# Side-chain replacements in a minibinder for N-acetylglutamate synthase

The target is a bacterial N-acetylglutamate synthase.

Target sequence: MNLNLHTKVFRSVTNTGNGEVGADTIFHYQQHKDVVTATYQGGSIANGHLIAKVLPNGELDMRYHHINKAGELMLGRCLSTSELLPNGRLKFRESGQWLSGDMSSGYSEIEEI

Starting binder sequence: SPPRISEAELKRRFEVIYDQLAAVEDKAMRLAADPGQSGADKLARGRVIYQQLLSLRRQAEQLQRDYFGL

A model of the two together, with the target as the first chain:
Amino acid sequence: MNLNLHTKVFRSVTNTGNGEVGADTIFHYQQHKDVVTATYQGGSIANGHLIAKVLPNGELDMRYHHINKAGELMLGRCLSTSELLPNGRLKFRESGQWLSGDMSSGYSEIEEI
Amino acid sequence: SPPRISEAELKRRFEVIYDQLAAVEDKAMRLAADPGQSGADKLARGRVIYQQLLSLRRQAEQLQRDYFGL
């Protein structure tokens, strides 16, 4: 399956992490071939950015960072897997690791809106 | 509007930024895990890491503008 994220918008629908990403977090994606970038904001996140590489198996290897509303720099990485929903929209399941703050790990899901 | 840079330039700049972000992440992990650093030392090293991350963020944003027009 060729993954196409270009100009798509996602929202967080499940998050078990440290509360940085929540239901109000919106992700705006760009993509060309295996190069992926996105910005995200909402909830406790003032200004977030990520870059990701689409791996040969279709998963995303993501590097993300943001400044939260308390002014703290948060950074992490995750591996995301995609699923095409019956309505033709994408869903990602993300297994992530924070590399700052409480160094927690977590699971999240984002869905195309 | 059309990209300002080629696809090859996009990929090349992306890979540099991607690799350098990984290096900054490794620094942050080592700093967080280091039990022997004083609070003042951690703060000073944290500021350096923060500035490196901001620089890489600016590079990634410029890459987005140059290729995606954003």

All structures and binding effects described here are computed predictions, and none is an experimental measurement.

## Trial 1: Y18S

Hypothetically, would Y18S make this binder worse at binding the target or better?

Prediction: Far worse. Tyr18, on the binder's first helix, lies against the target's Ile51, Ala52, Lys53 and Arg63 and hydrogen-bonds to Asp61. With serine, the binder cannot be placed reliably on the target, probably because so small and polar a side chain leaves that surface uncovered.

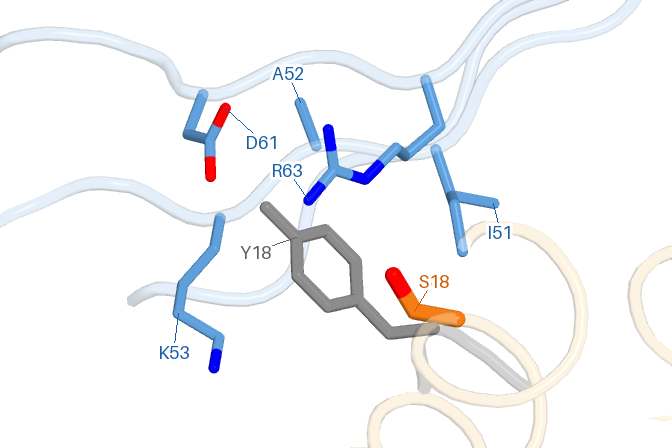
Y18S laid onto the earlier pose, with the old side chain gray, the new one orange, and target residues Ile51, Ala52, Lys53, Asp61 and Arg63 blue. Dashes in these pictures mark polar contacts in a single prediction; a bond that most other predictions lack is treated as absent in the text.

## Trial 2: F14L

Does the F14L variant bind more tightly or more loosely than the best design so far, still the starting sequence?

Prediction: Much more loosely. Phe14, also on the first helix, covers the target's Val35, Ile51, Ala52 and Lys53. Leucine leaves the binding arrangement uncertain, suggesting that this largely nonpolar patch favors the broad ring over hydrophobicity alone.

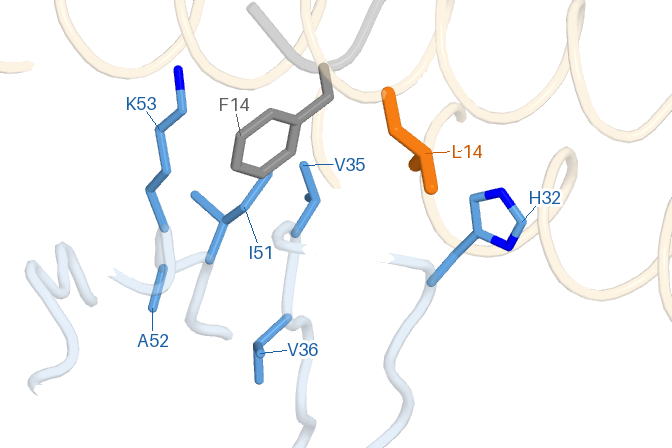
F14L beside target residues His32, Val35, Val36, Ile51, Ala52 and Lys53.

## Trial 3: L10I

Is the L10I variant worse at binding than the best design so far?

Prediction: No, they're comparable. The binder's Leu10 rests on the target's His32 and Val35, whereas isoleucine makes no lasting contact. The binder shifts, bringing its Leu21 against target Arg63 and its Ile49 against target Leu73, which may offset the loss. Leu10 stays.

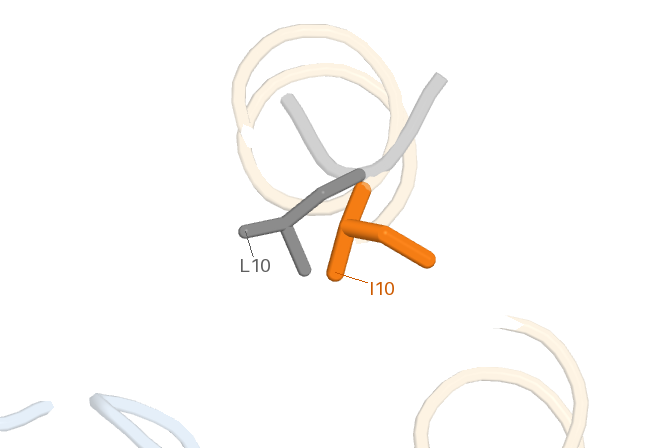
L10I, with the old binder laid onto the new pose and no target residue near enough to draw.

## Trial 4: E25S

Is binding increased, decreased or unchanged by E25S?

Prediction: Decreased. Glu25, farther along the binder's first helix, forms a salt bridge with the target's Arg63 and touches Leu75 and Leu99. The serine variant has no dependable pose, perhaps because its side chain is too small to engage these neighbors.

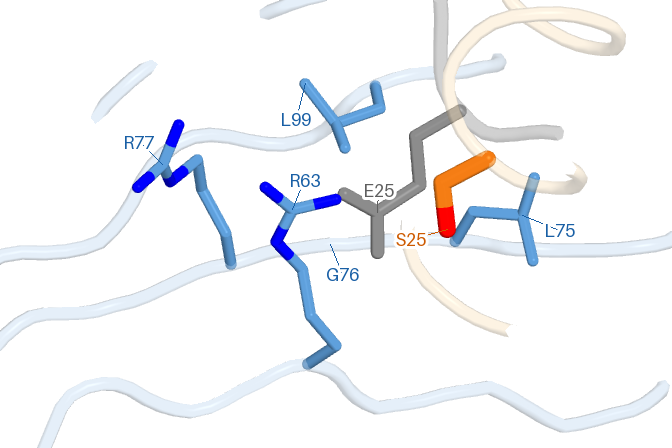
E25S with target residues Arg63, Leu75, Arg77 and Leu99.

## Trial 5: E25R

Would E25R, at the same position, make binding worse or better?

Prediction: Far worse. The binder's negative charge beside target Arg63 becomes a positive one, and no convincing complex emerges. Repulsion between the arginines, along with the extra bulk, could explain why this costs more than serine does.

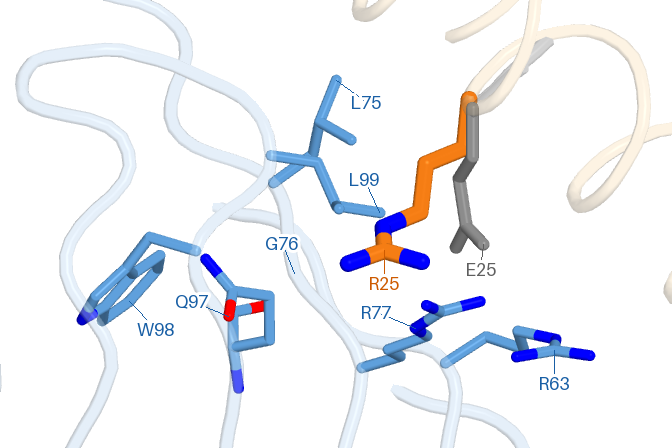
E25R laid onto the earlier pose, near target residues Arg63, Leu75, Arg77 and Leu99.

## Trial 6: F14N

Can you tell whether the F14N variant binds more tightly or more loosely than the best design so far?

Prediction: More loosely. A polar amide replaces the binder's ring over target Val35 and Ile51, and the pose becomes uncertain. Loss of the ring is again the likely cause, though the contacts do not explain why asparagine fares less badly than leucine.

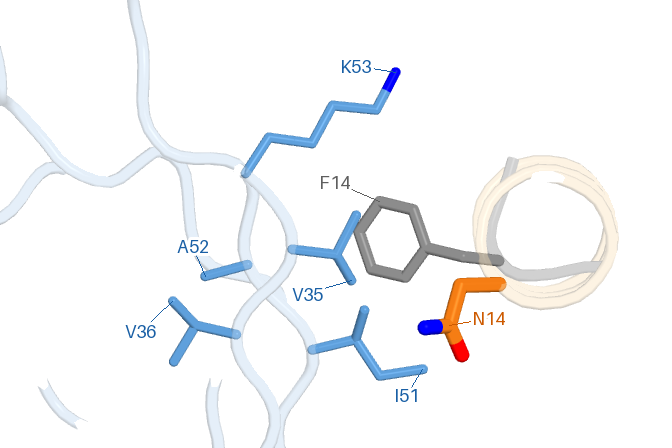
F14N facing target residues Val35, Val36, Ile51, Ala52 and Lys53.

## Trial 7: L53A

Does the L53A variant bind worse than the best design so far?

Prediction: Yes, worse. Leu53, on the binder's second helix, sits against the target's His65 and Leu73. Alanine's methyl group probably cannot fill that space, and the variant finds no reliable placement. The starting design remains the best so far.

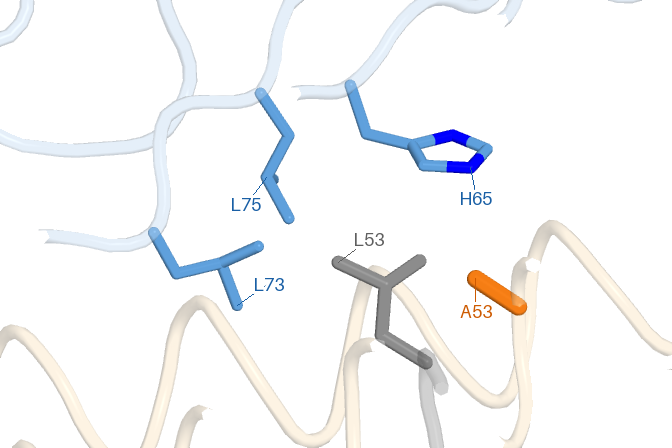
L53A with target residues His65, Leu73 and Leu75.

## Trial 8: Y18L

How would you classify binding after Y18L: increased, decreased or unchanged?

Prediction: Greatly increased. Leucine gives up the tyrosine's hydrogen bonds to target Asp61 and retains contact only with Lys53. The binder settles differently, with its Leu10, Leu21 and Leu43 meeting the target's Lys33, Arg63 and Gly71, respectively. Its Glu7 and Leu10 leave target His32, and its Lys11 loses a salt bridge to target Asp34.

The local contacts alone do not explain the gain. Leucine may allow a better overall fit than tyrosine while supplying nonpolar bulk that serine lacks. Y18L is carried forward.

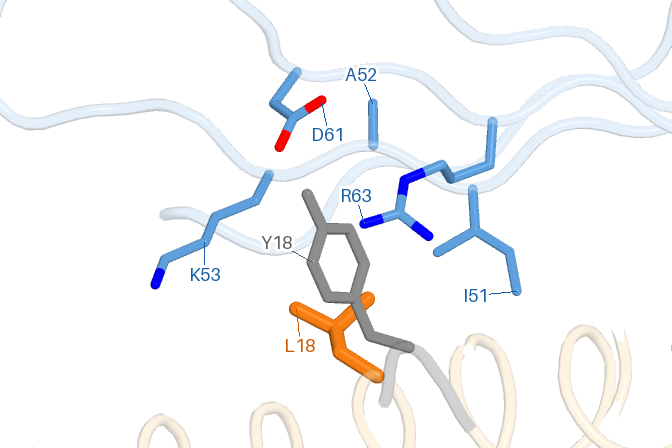
Y18L among target residues Ile51, Ala52, Lys53, Asp61 and Arg63.

## Trial 9: L18P

Suppose we now make L18P: would binding be worse or better?

Prediction: Far worse. The binder's Leu18 leans on target Lys53, but with proline there is no trustworthy pose. Proline lacks the backbone amide hydrogen that a helix relies on, so it probably distorts the first helix. Leu18 stays.

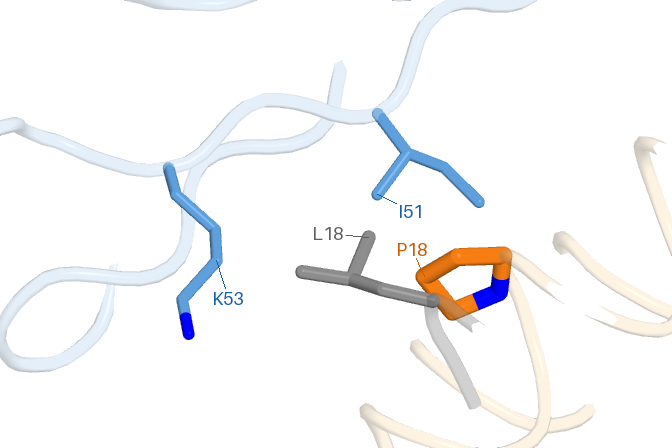
L18P beside target residues Ile51 and Lys53.

## Trial 10: R57H

Does the R57H variant hold the target more tightly or more loosely than the best design so far?

Prediction: More tightly. In the current pose, Arg57 on the binder's second helix hydrogen-bonds to target His49 and lies against it and Ile51. Histidine contacts the target's His49, Leu50 and Ile51 and hydrogen-bonds to His65.

The compact ring may seat the helix better on these strands: binder Gln64 and Tyr67 gain contact with target Thr37 and His32, respectively, although binder Leu21 leaves target Ile51. R57H is kept alongside Y18L.

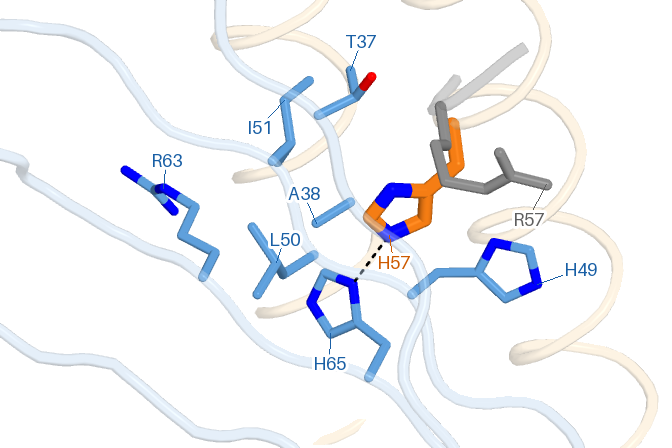
R57H with target residues Thr37, His49, Leu50, Ile51 and His65.

## Trial 11: F68A

Is the F68A variant a poorer binder than the best design so far?

Prediction: No, it's better. Phe68, at the end of the binder's second helix, rests against target His32, which alanine only grazes. The contacts do not account for the improvement, but the ring appears dispensable here. F68A joins Y18L and R57H.

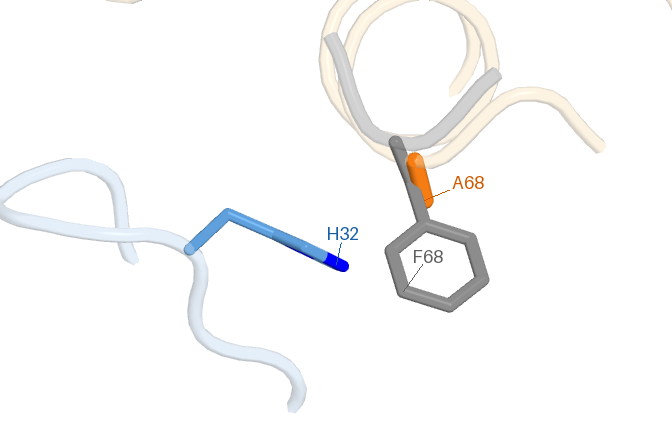
F68A next to target residue His32.

## Trial 12: D19A

Does D19A leave binding increased, decreased or unchanged?

Prediction: Essentially unchanged. Neither aspartate nor alanine at this first-helix position stays in touch with the target, which probably explains why removing the charge matters so little. The binder keeps Asp19.

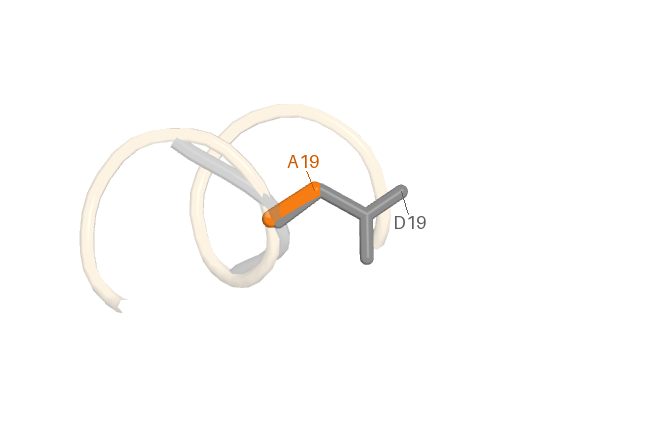
D19A, with no target residue close enough to show.

## Trial 13: E25T

Would E25T make this binder worse or better at binding?

Prediction: Neither better nor worse. The binder's Glu25 now has a salt bridge to target Arg63 and a hydrogen bond to His65. Threonine instead hydrogen-bonds to Arg63 and touches both it and Leu75. Elsewhere, binder His57 trades its hydrogen bond with target His65 for one to the backbone of Ala38.

A negative charge thus seems optional if Arg63 still has a partner. Threonine's methyl group may offer contact that serine cannot, though serine was tried in a different design. Glu25 stays.

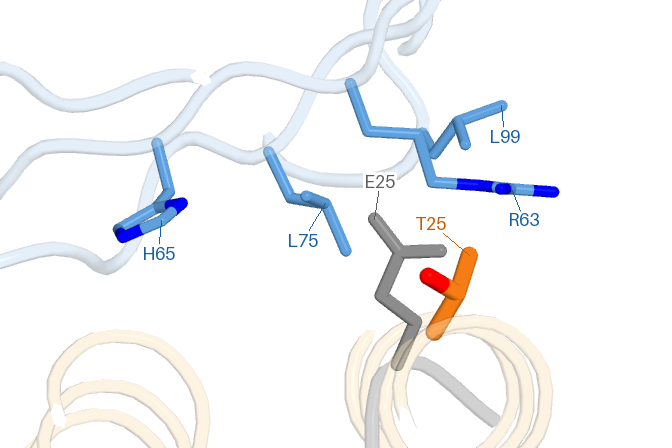
E25T among target residues Arg63, His65, Leu75 and Leu99.

## Trial 14: L54S

Would you say the L54S variant binds more tightly or more loosely than the best design so far?

Prediction: Neither; it binds about as well. Leu54, on the binder's second helix, contacts target His49, while serine only brushes His49 and His65. Binder His57 gains hydrogen bonds to the target backbone at Ala38 and Leu50, perhaps balancing losses here and along the first helix. The replacement is not kept.

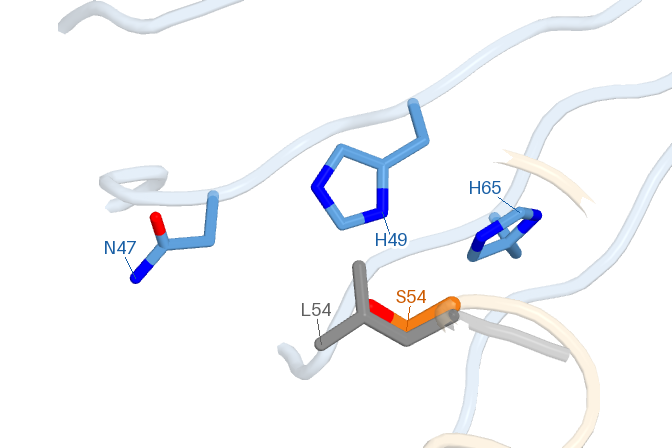
L54S near target residues Asn47, His49 and His65.

## Trial 15: A60V

Is binding worse with A60V than with the best design so far?

Prediction: No, the two are comparable. The binder's Ala60 touches target Ile51, and the larger valine also reaches Thr37. Meanwhile, binder Glu61 loses contact with Thr37 and binder Gln64 gains a hydrogen bond to target His32. These exchanges seem to cancel, and Ala60 stays.

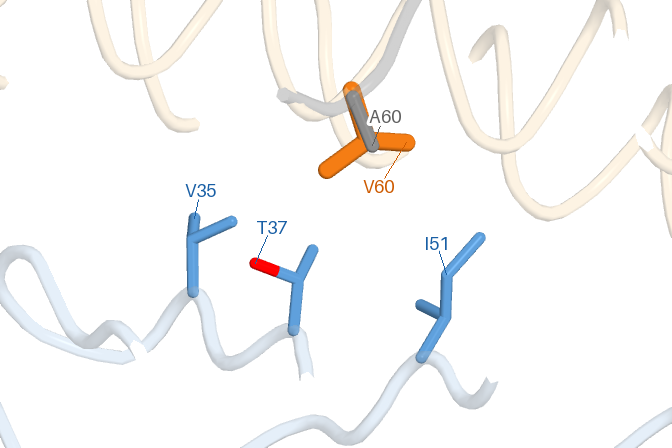
A60V facing target residues Val35, Thr37 and Ile51.

## Trial 16: Y67R

With Y67R, is binding increased, decreased or unchanged?

Prediction: Decreased. Tyr67, late in the binder's second helix, lies against the target's His32 and Lys33. Arginine keeps the His32 contact but brings a positive charge close to Lys33, so repulsion is a likely cause. Tyr67 is retained.

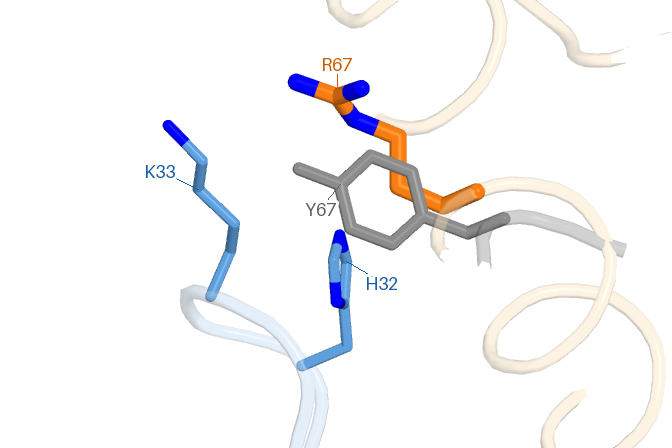
Y67R beside target residues His32 and Lys33.

## Trial 17: E15L

Hypothetically, would E15L worsen binding or improve it?

Prediction: Neither. Glu15, on the binder's first helix, forms a salt bridge with target Lys53, which leucine scarcely reaches. The bridge appears to add little, as often happens when water competes for charged groups. Glu15 stays.

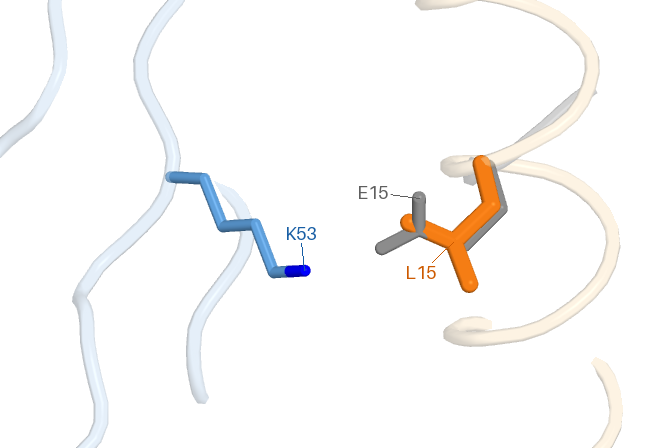
E15L with target residue Lys53.

## Trial 18: H57Q

Does the H57Q variant bind more tightly or more loosely than the best design so far?

Prediction: It binds about as well. Like the binder's His57, glutamine contacts the target's His49 and Ile51, but it hydrogen-bonds to the backbone of Leu50 instead of to His65. This suggests that a medium-sized polar side chain suffices, with or without a ring. His57 is retained.

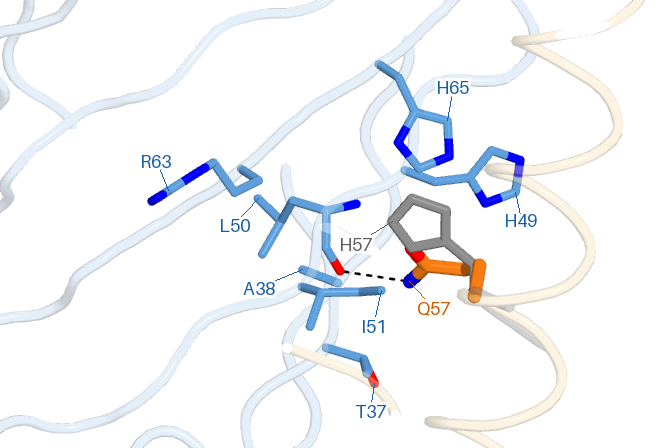
H57Q with target residues Thr37, His49, Leu50, Ile51 and His65.

## The design with Y18L, R57H and F68A

The best design overall carries these three replacements and is predicted to bind far better than the starting one.

Final binder sequence: SPPRISEAELKRRFEVILDQLAAVEDKAMRLAADPGQSGADKLARGRVIYQQLLSLHRQAEQLQRDYAGL

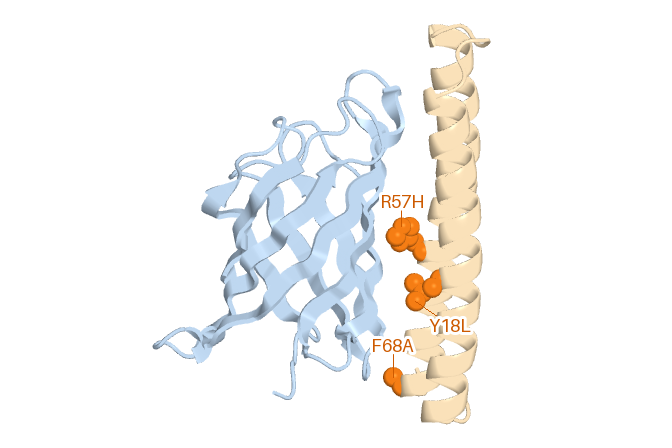
The whole final complex, with the target pale blue, the binder pale orange and the side chains changed by Y18L, R57H and F68A as orange spheres.

## What does this target want from a binder?

The predictions favor nonpolar cover for the target's strands: binder Phe14 over Val35, Ile51, Ala52 and Lys53, and binder Leu53 against His65 and Leu73. At binder position 18, which meets target Ile51 in the final model, they strongly prefer leucine to tyrosine, serine or proline.

They also favor well-matched polar partners: glutamate or threonine at binder position 25 for target Arg63, and histidine or glutamine at binder position 57 near target His49 and Ile51. Beside the target's His32 and Lys33, the binder does best with tyrosine at 67 and alanine at 68. Binder positions 10, 15, 19, 54 and 60 each tolerate the one replacement tried.

The predictions argue against removing the binder's ring at 14, shrinking its side chain to serine at 25 or alanine at 53, and placing arginine at 25 or 67, where it would face the target's positively charged Arg63 or Lys33.